Biochemist: How does a binder cover exposed hydrocarbon on a surface ringed with lysine and arginine, while still satisfying the polar backbone nearby? That is the problem at this site on an archaeal NusA-like transcription termination signal-binding factor.

The target sequence: MTNVRIKLDTQTIQNLALFEKVTKASVKDCIEKDDEIIFIIDKKDFGKAIGRNGSNVKKMEQKLRKKVTLLKFDSNPEKFAENLLKPVPVKKASIENNDENQKILNIVIKSSQRAFPSKKVKKTKTLLKKYFPEIQEVIIRV

The starting nanobody: QVQLVESGGGLVQAGGSLRLSCAASGSIDDPEQEGWYRQAPGKQRELVAAINYQGDTAYADSVKGRFTLSRDNAKNTVYLQMNSLKPEDTAVYYCNVESEDEYWGQGTQVTVSS

Predicted structure:
């Protein structure tokens, strides 16, 4: 396991501390973007992180003055992919080896919509590769 | 135990509209996702529409543009507005709420005659 200090800057530490103070939920990671802050939440605490009628999310958005997105972590990459793509249902998720014996995560979604957001696809692939570096490639198909 | 109660189903002519409602009999705190599934005879249950805690929605391709999912937080009720109904929309429609646990309604029949 890598040293946590290598992965965290001061702003990230402050965001994590504020989140845990407001929500009492265990948070695994925080990713800040220009108009959004993403919190990766331990699956057992996901409901607590949201709060009654989304109250904790609203409180965090007020304090951080950015959109707050909560994503439910799962140590199984297939289940994590399902969580990341919600509310879009996943028809099938599987890990296979390519010809070079590299792990490929294949995801088939149950949506043929032309307007399926490419940003959500890119975000999903980026997060999967961040937390599951053993996966060489993530393929998302309809 | 909390129960989901669907209402608004029935018999309707093709091209018509129905609005389904789903209300919880008690408190379901912190729902992650809420929505509607349907099951036609001899087929597997399929997602019709879902909405998550941020208001993001997903629709089955067969209903997109015709069905609209919405939530009334004050009434703790989820609605499915179904317009331009077709005979192939005939099914039992189930309300679903996902939180720490998963909750299902008993279903309401929607029958669309040609």
């Amino acid at each position: 396991m890598t040293n946590v200090r290598i992965k965290l800057d001061t702003q990230t530490i402050q965001n994590l501390a504020l989140f845990e103070k407001v929500t009492k939920a265990s948070v695994k990671d925080c990713i800040e973007k220009d108009d959004e802050i993403i919190f990766i939440i331990d699956k057992k605490d996901f409901g607590k992180a949201i709060g009654r009628n989304g109250s904790n999310v609203k409180k965090m958005e007020q304090k951080l003055r950015k959109k707050v997105t909560l994503l439910k972590f799962d140590s199984n990459p297939e289940k994590f992919a399902e969580n990341l793509l919600k509310p879009v249902p996943v028809k099938k998720a599987s890990i296979e080896n390519n010809d070079e014996n590299q792990k490929i995560l294949n995801i088939v979604i149950k949506s043929s919509q032309r307007a399926f957001p490419s940003k959500k696809v890119k975000k999903t692939k980026t997060l999967l590769k961040k937390y599951f570096p053993e996966i060489q490639e993530v393929i998302i198909r309809v | 135990q909390v129960q989901l109660v669907e209402s608004g189903g029935g018999l309707v002519q093709a091209g018509g509209s129905l609005r389904l409602s789903c209300a919880a009999s008690g408190s379901i705190d912190d729902p992650e996702q809420e929505g509607w599934y349907r099951q036609a005879p001899g087929k597997q249950r399929e997602l019709v529409a879902a909405i998550n805690y941020q208001g993001d929605t997903a629709y089955a391709d067969s209903v997109k543009g015709r069905f609209t999912l919405s939530r009334d937080n004050a009434k703790n009720t989820v609605y499915l507005q179904m317009n331009s109904l077709k005979p192939e929309d005939t099914a039992v429609y189930y309300c679903n709420v996902e939180s720490e646990d998963e909750y299902w309604g008993q279903g309401t029949q929607v029958t669309v005659s040609s």

Structural biologist: Every structure here is computed, and every verdict on binding is a prediction from a modelled interface, not a measurement. Numbering runs sequentially along each chain, without antibody conventions. Each variant is compared with the baseline, the best design so far.

Biochemist: What do the binder swaps Q33M in CDR1 and Q54P in CDR2 do?

Structural biologist: The modelled interface deteriorates sharply, and no reliable pose emerges. Binder Q33 originally rests on target P87, while Q54 hydrogen-bonds to target T69 and the V68 backbone. Proline cannot donate hydrogen bonds and restricts the loop, which may contribute.

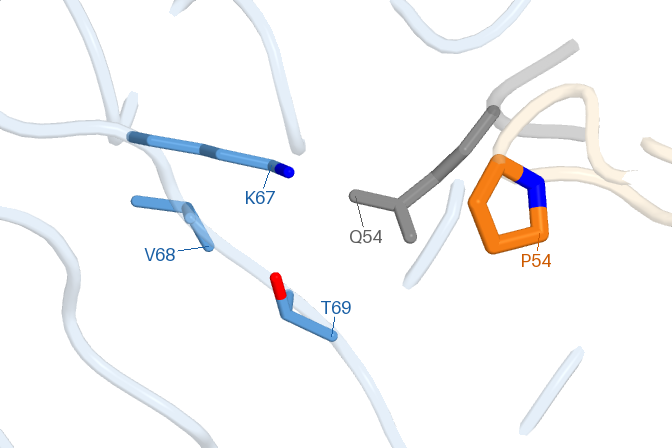
Q54P near target V68 and T69, with the old side chain gray, the new one orange and target residues blue. These views use one predicted model apiece and draw its polar contacts as dashes; only those that persist from model to model count as bonds in the text.

Biochemist: And T57Y with A58V, both in CDR2?

Structural biologist: The calculation strongly disfavors them and finds no convincing placement. In the baseline, binder T57 grazes target P87, and A58 sits against P87 and V88. Both swaps add bulk, but their effects cannot be separated.

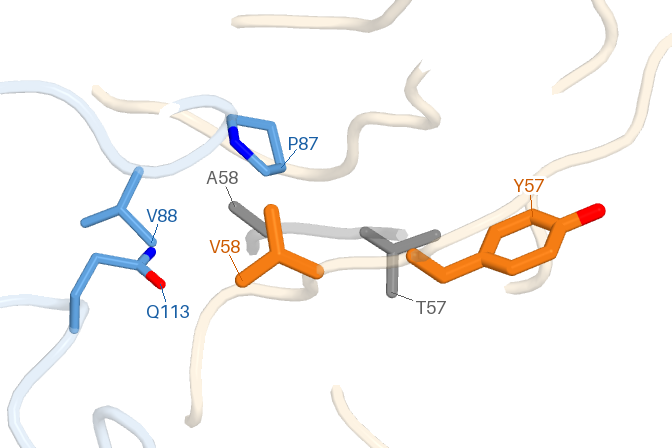
T57Y and A58V beside target P87, V88 and Q113.

Biochemist: What about S27D in CDR1 with Q54N?

Structural biologist: Predicted affinity is essentially unchanged. Binder position 27 loses a faint contact with target R52. The shorter N54 only brushes target V68, T69 and L70, while binder Y53 gains target F46. The original glutamine's hydrogen bonds therefore look dispensable in this setting.

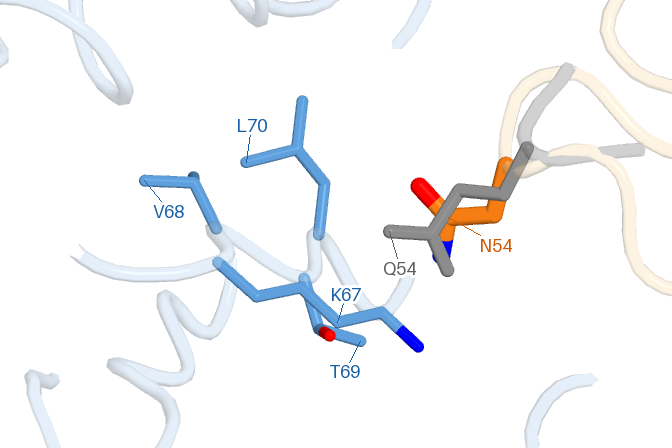
Q54N alongside target V68, T69 and L70.

Biochemist: How do N52T and Y53F fare in CDR2?

Structural biologist: The modelled interface improves, and this becomes the baseline. Binder T52 settles against target P87, which asparagine hardly reached. F53 keeps target I50, V57 and L70 and adds F46. The tyrosine's hydrogen bond to the L70 backbone goes, but binder Q54 now supplies one. A plain aromatic ring plausibly suits this greasy patch, though threonine may share the credit.

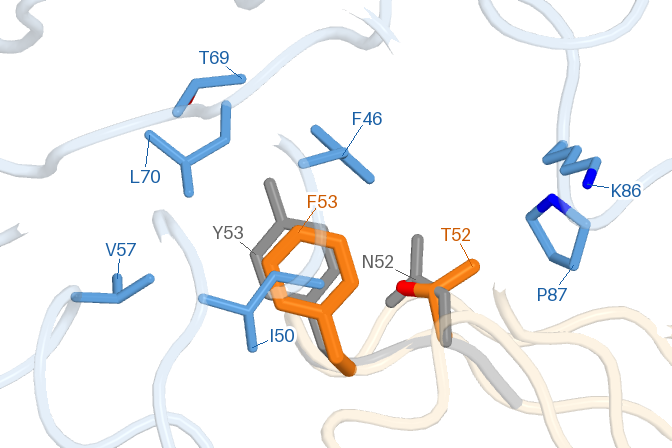
N52T and Y53F with target F46, I50, V57, L70 and P87.

Biochemist: Suppose the glutamines change, as Q33L and Q54M?

Structural biologist: Predicted affinity decreases steeply. Binder L33 still lies on target P87, but M54 moves to target V57, giving up the T69 contact and the L70 backbone bond. Since asparagine is tolerated at 54, my inference is that this strand edge prefers a polar neighbor.

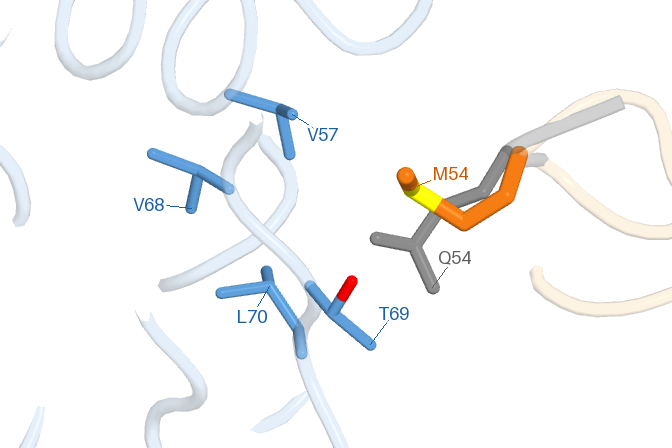
Q54M near target V57, T69 and L70.

Biochemist: What happens with D30E in CDR1 and A50F in CDR2?

Structural biologist: They are computed to be very unfavorable, leaving no trustworthy pose. Baseline D30 lies against target G47 and G51 and hydrogen-bonds to the R52 backbone, while binder A50 just reaches target P87. A longer acid could spoil the first fit, or a ring could crowd the second.

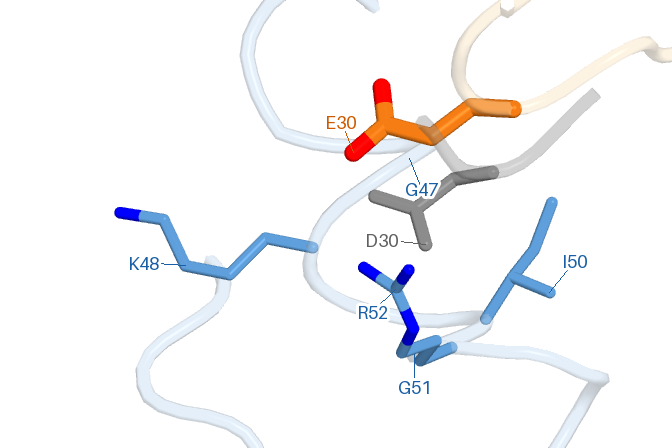
D30E by target G47, G51 and R52.

Biochemist: And removing two acids, with D29T in CDR1 and D56N in CDR2?

Structural biologist: The modelled interaction gets far weaker, and the placement becomes uncertain. Binder D29 only skims target R52 in this baseline, and D56 rests on target P87. Those contacts explain little, though losing negative charge near a basic surface could matter.

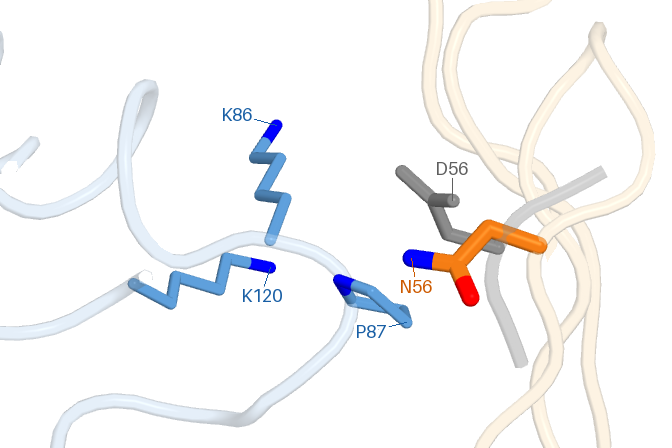
D56N, laid onto the earlier pose, with target K86, P87 and K120.

Biochemist: What of A50L with F53W?

Structural biologist: This pair is heavily disfavored by the calculation, with no dependable pose. Tryptophan may be too large for the space binder F53 fills among target F46, I50, V57 and L70. However, this variant also enlarges binder A50 near target P87, so crowding there is another candidate.

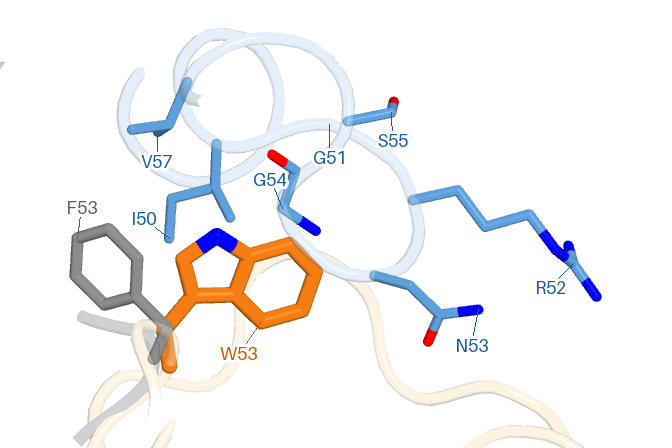
F53W, laid onto the earlier pose, near target I50, G54 and V57.

Biochemist: How about A58G with E98Q, which is in CDR3?

Structural biologist: Predicted affinity decreases greatly, and the binder finds no settled position. Glycine removes the methyl that touches target P87 and V88, and glutamine cannot keep binder E98's salt bridge to target K86. Either loss could be responsible.

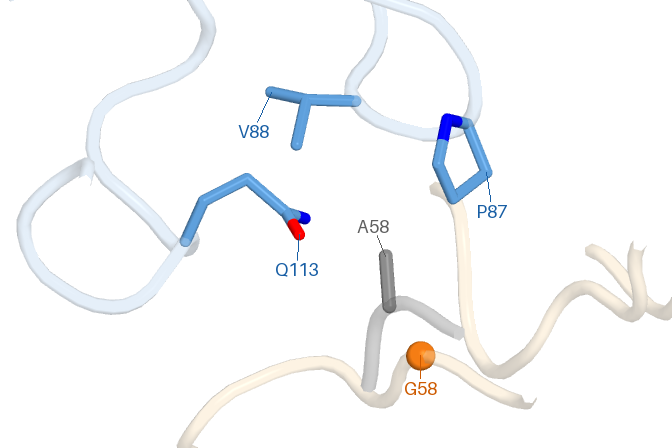
A58G, laid onto the earlier pose, beside target P87 and V88.

Biochemist: What does D30E do when paired with D56I?

Structural biologist: The modelled interface deteriorates. Binder E30 keeps target G47 but loses G51 and the R52 backbone bond. I56 still touches target P87, without the charge, and binder Q54 slips off target T69. A pose survives, hinting that A50F contributes to the earlier collapse with D30E.

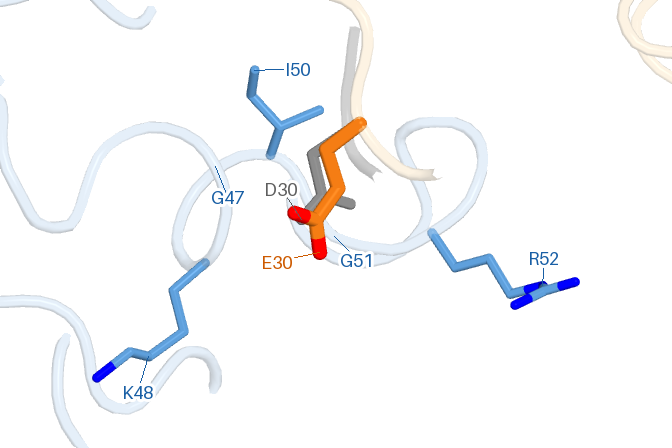
D30E next to target G47, G51 and R52.

Biochemist: And E32L in CDR1 with F53M?

Structural biologist: The modelled interaction gets much weaker, with no credible arrangement. Baseline E32 packs against target F46 and pairs with K72, and leucine cannot make that salt bridge. Methionine meanwhile replaces the rigid ring on the target's hydrophobic patch with a flexible chain. Both could be costly.

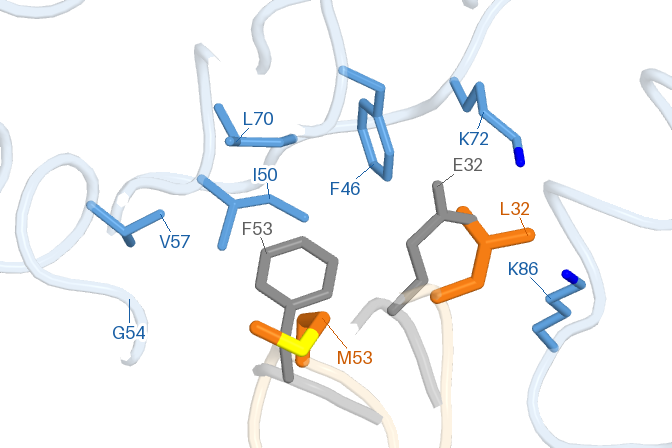
E32L and F53M, laid onto the earlier pose, among target F46, I50, L70 and K72.

Biochemist: What comes of D30G with D56E?

Structural biologist: Predicted affinity increases, and both swaps enter the baseline. Binder G30 trades aspartate's contacts for a backbone-to-backbone hydrogen bond with target G51. Binder I28 and P31 now engage target N53, suggesting that glycine lets the loop lie closer. The longer E56 keeps target P87 and reaches K120 for a salt bridge. Binder D61, in the framework, also gains a bond to the target S112 backbone. Neither swap is isolated.

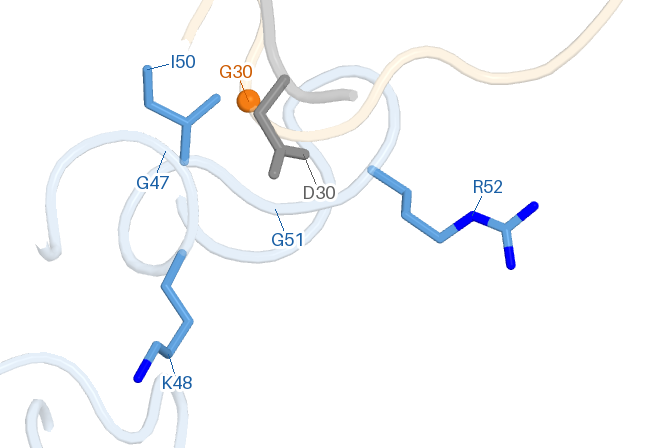
D30G against target G47, G51 and R52.

Biochemist: How does CDR1 take I28D and P31F?

Structural biologist: The calculation shows little preference, so the baseline stays. Both binder positions let go of target N53, with D28 merely grazing target R52 and F31 grazing I50. Binder D29 loses its salt bridge to R52, but it and G30 pick up target G47. The loop seems to exchange one set of contacts for a comparable one.

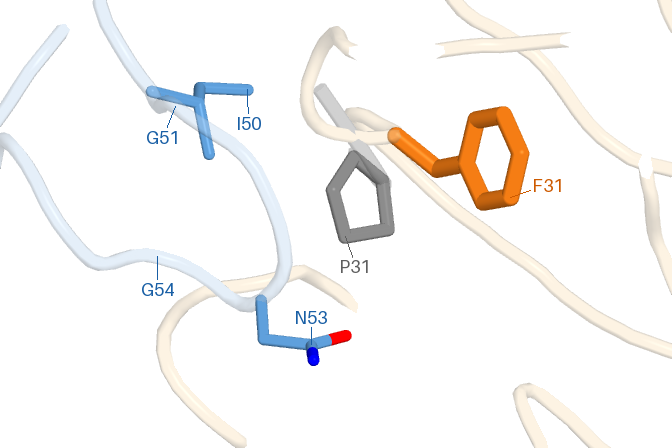
P31F near target I50, G51 and N53.

Biochemist: What about D29E with F53R?

Structural biologist: That combination is computed to be highly unfavorable. Binder E29 loses the salt bridge to target R52. Binder R53 finds target E61 and the V68 backbone but abandons the hydrophobic patch, and binder Q54 loses target T69 and L70. The new polar contacts apparently cannot repay those losses.

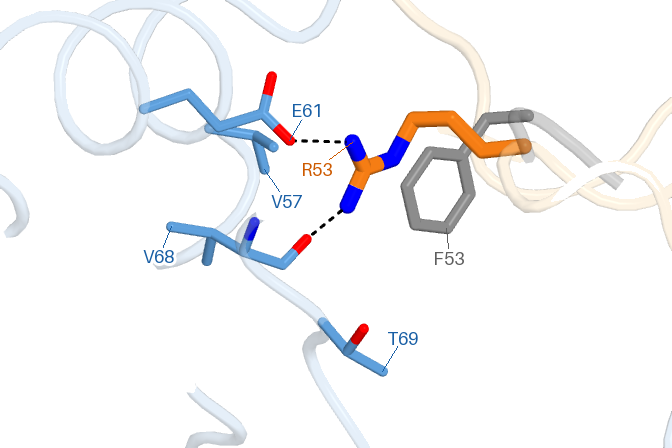
F53R with target V57, E61 and V68, the old binder laid onto the new pose.

Biochemist: And P31I together with T52F?

Structural biologist: The modelled interaction gets weaker. Binder F52 adds target K86 to its P87 contact, but I31 leaves target N53 and scarcely reaches I50. CDR1 also loses backbone bonds to target G51 and N53 and the R52 salt bridge, gaining a hydrogen bond from binder S27 to R52. That loosening may outweigh the extra packing.

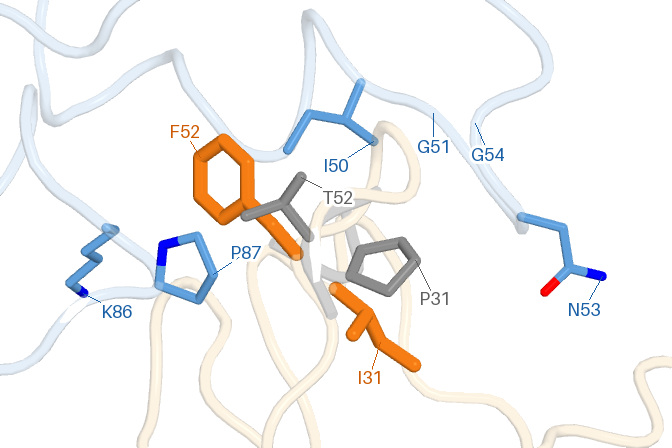
P31I and T52F with target I50, N53, K86 and P87.

Biochemist: What do T57I and A58Y give?

Structural biologist: They are favored by the calculation and join the baseline. Binder I57, like threonine, hardly touches target P87. Y58 spreads across target P87, V88 and P89 and hydrogen-bonds to the K110 backbone. The contacts point to tyrosine, whose ring can cover prolines while its hydroxyl reaches a polar partner, but no variant tests it alone.

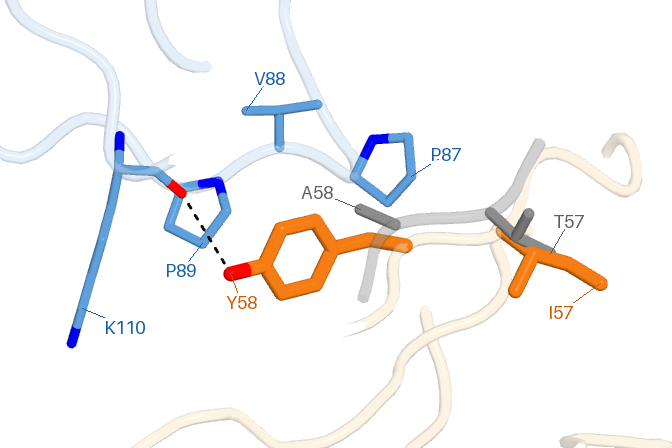
T57I and A58Y with target P87, V88, P89 and K110.

Biochemist: How does S27D fare with E32Y?

Structural biologist: Predicted affinity decreases. Binder D27 gains a salt bridge to target R52, but both it and binder I28 lose their bonds to target N53. Y32 keeps target F46 and reaches K86 and the N83 backbone, while losing I50 and the K72 salt bridge. With S27D tolerated earlier, losing the glutamate is the likelier cause.

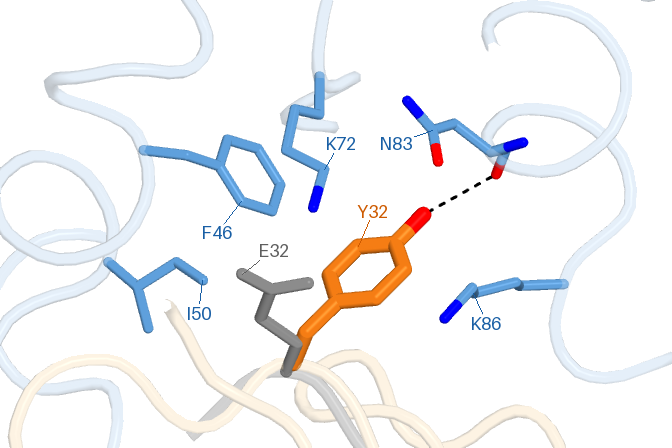
E32Y among target F46, I50, K72, N83 and K86.

Biochemist: And S27D with Q33M?

Structural biologist: The modelled interface holds about level, and the baseline stands. Binder D27 keeps target R52 and N53, M33 rests on target P87 as glutamine does, and binder E32 adds a salt bridge to target K86. This tolerance casts suspicion on the earlier partners of these swaps, E32Y and Q54P.

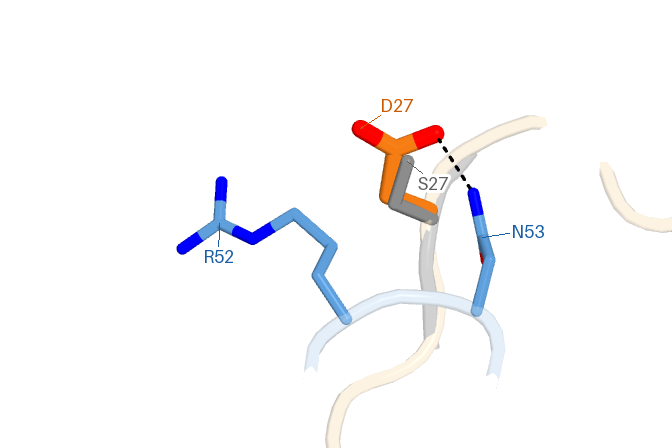
S27D beside target R52 and N53.

Biochemist: Which design comes out best overall?

Structural biologist: The one carrying D30G, N52T, Y53F, D56E, T57I and A58Y. Its predicted interface is confident and far better than the starting one.

Its sequence: QVQLVESGGGLVQAGGSLRLSCAASGSIDGPEQEGWYRQAPGKQRELVAAITFQGEIYYADSVKGRFTLSRDNAKNTVYLQMNSLKPEDTAVYYCNVESEDEYWGQGTQVTVSS

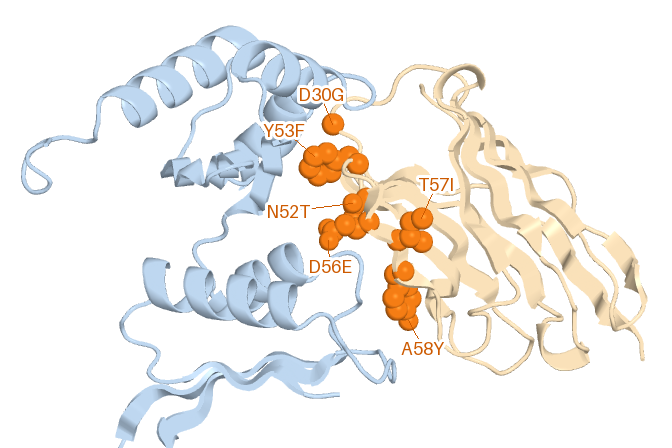
The final complex, target pale blue and binder pale orange, with side chains that differ from the start as orange spheres.

Biochemist: So what does this target want from a binder?

Structural biologist: The predictions favor two aromatic anchors: phenylalanine at binder 53 on target F46, I50, V57 and L70, and tyrosine at 58 across target P87 to P89. Around them they favor acids, with binder D29, E32, E56 and E98 meeting target R52, K72, K120 and K86, respectively. Glycine at binder 30 suits the close approach to the target backbone, threonine at 52 fits against target P87, and an amide at 54 suits the strand edge. Binder 27 and 33 look more permissive.

The calculation disfavors variants that enlarge binder A50, remove those acids, or put tryptophan, methionine or arginine at 53. Because the swaps come in pairs, each single preference remains an inference.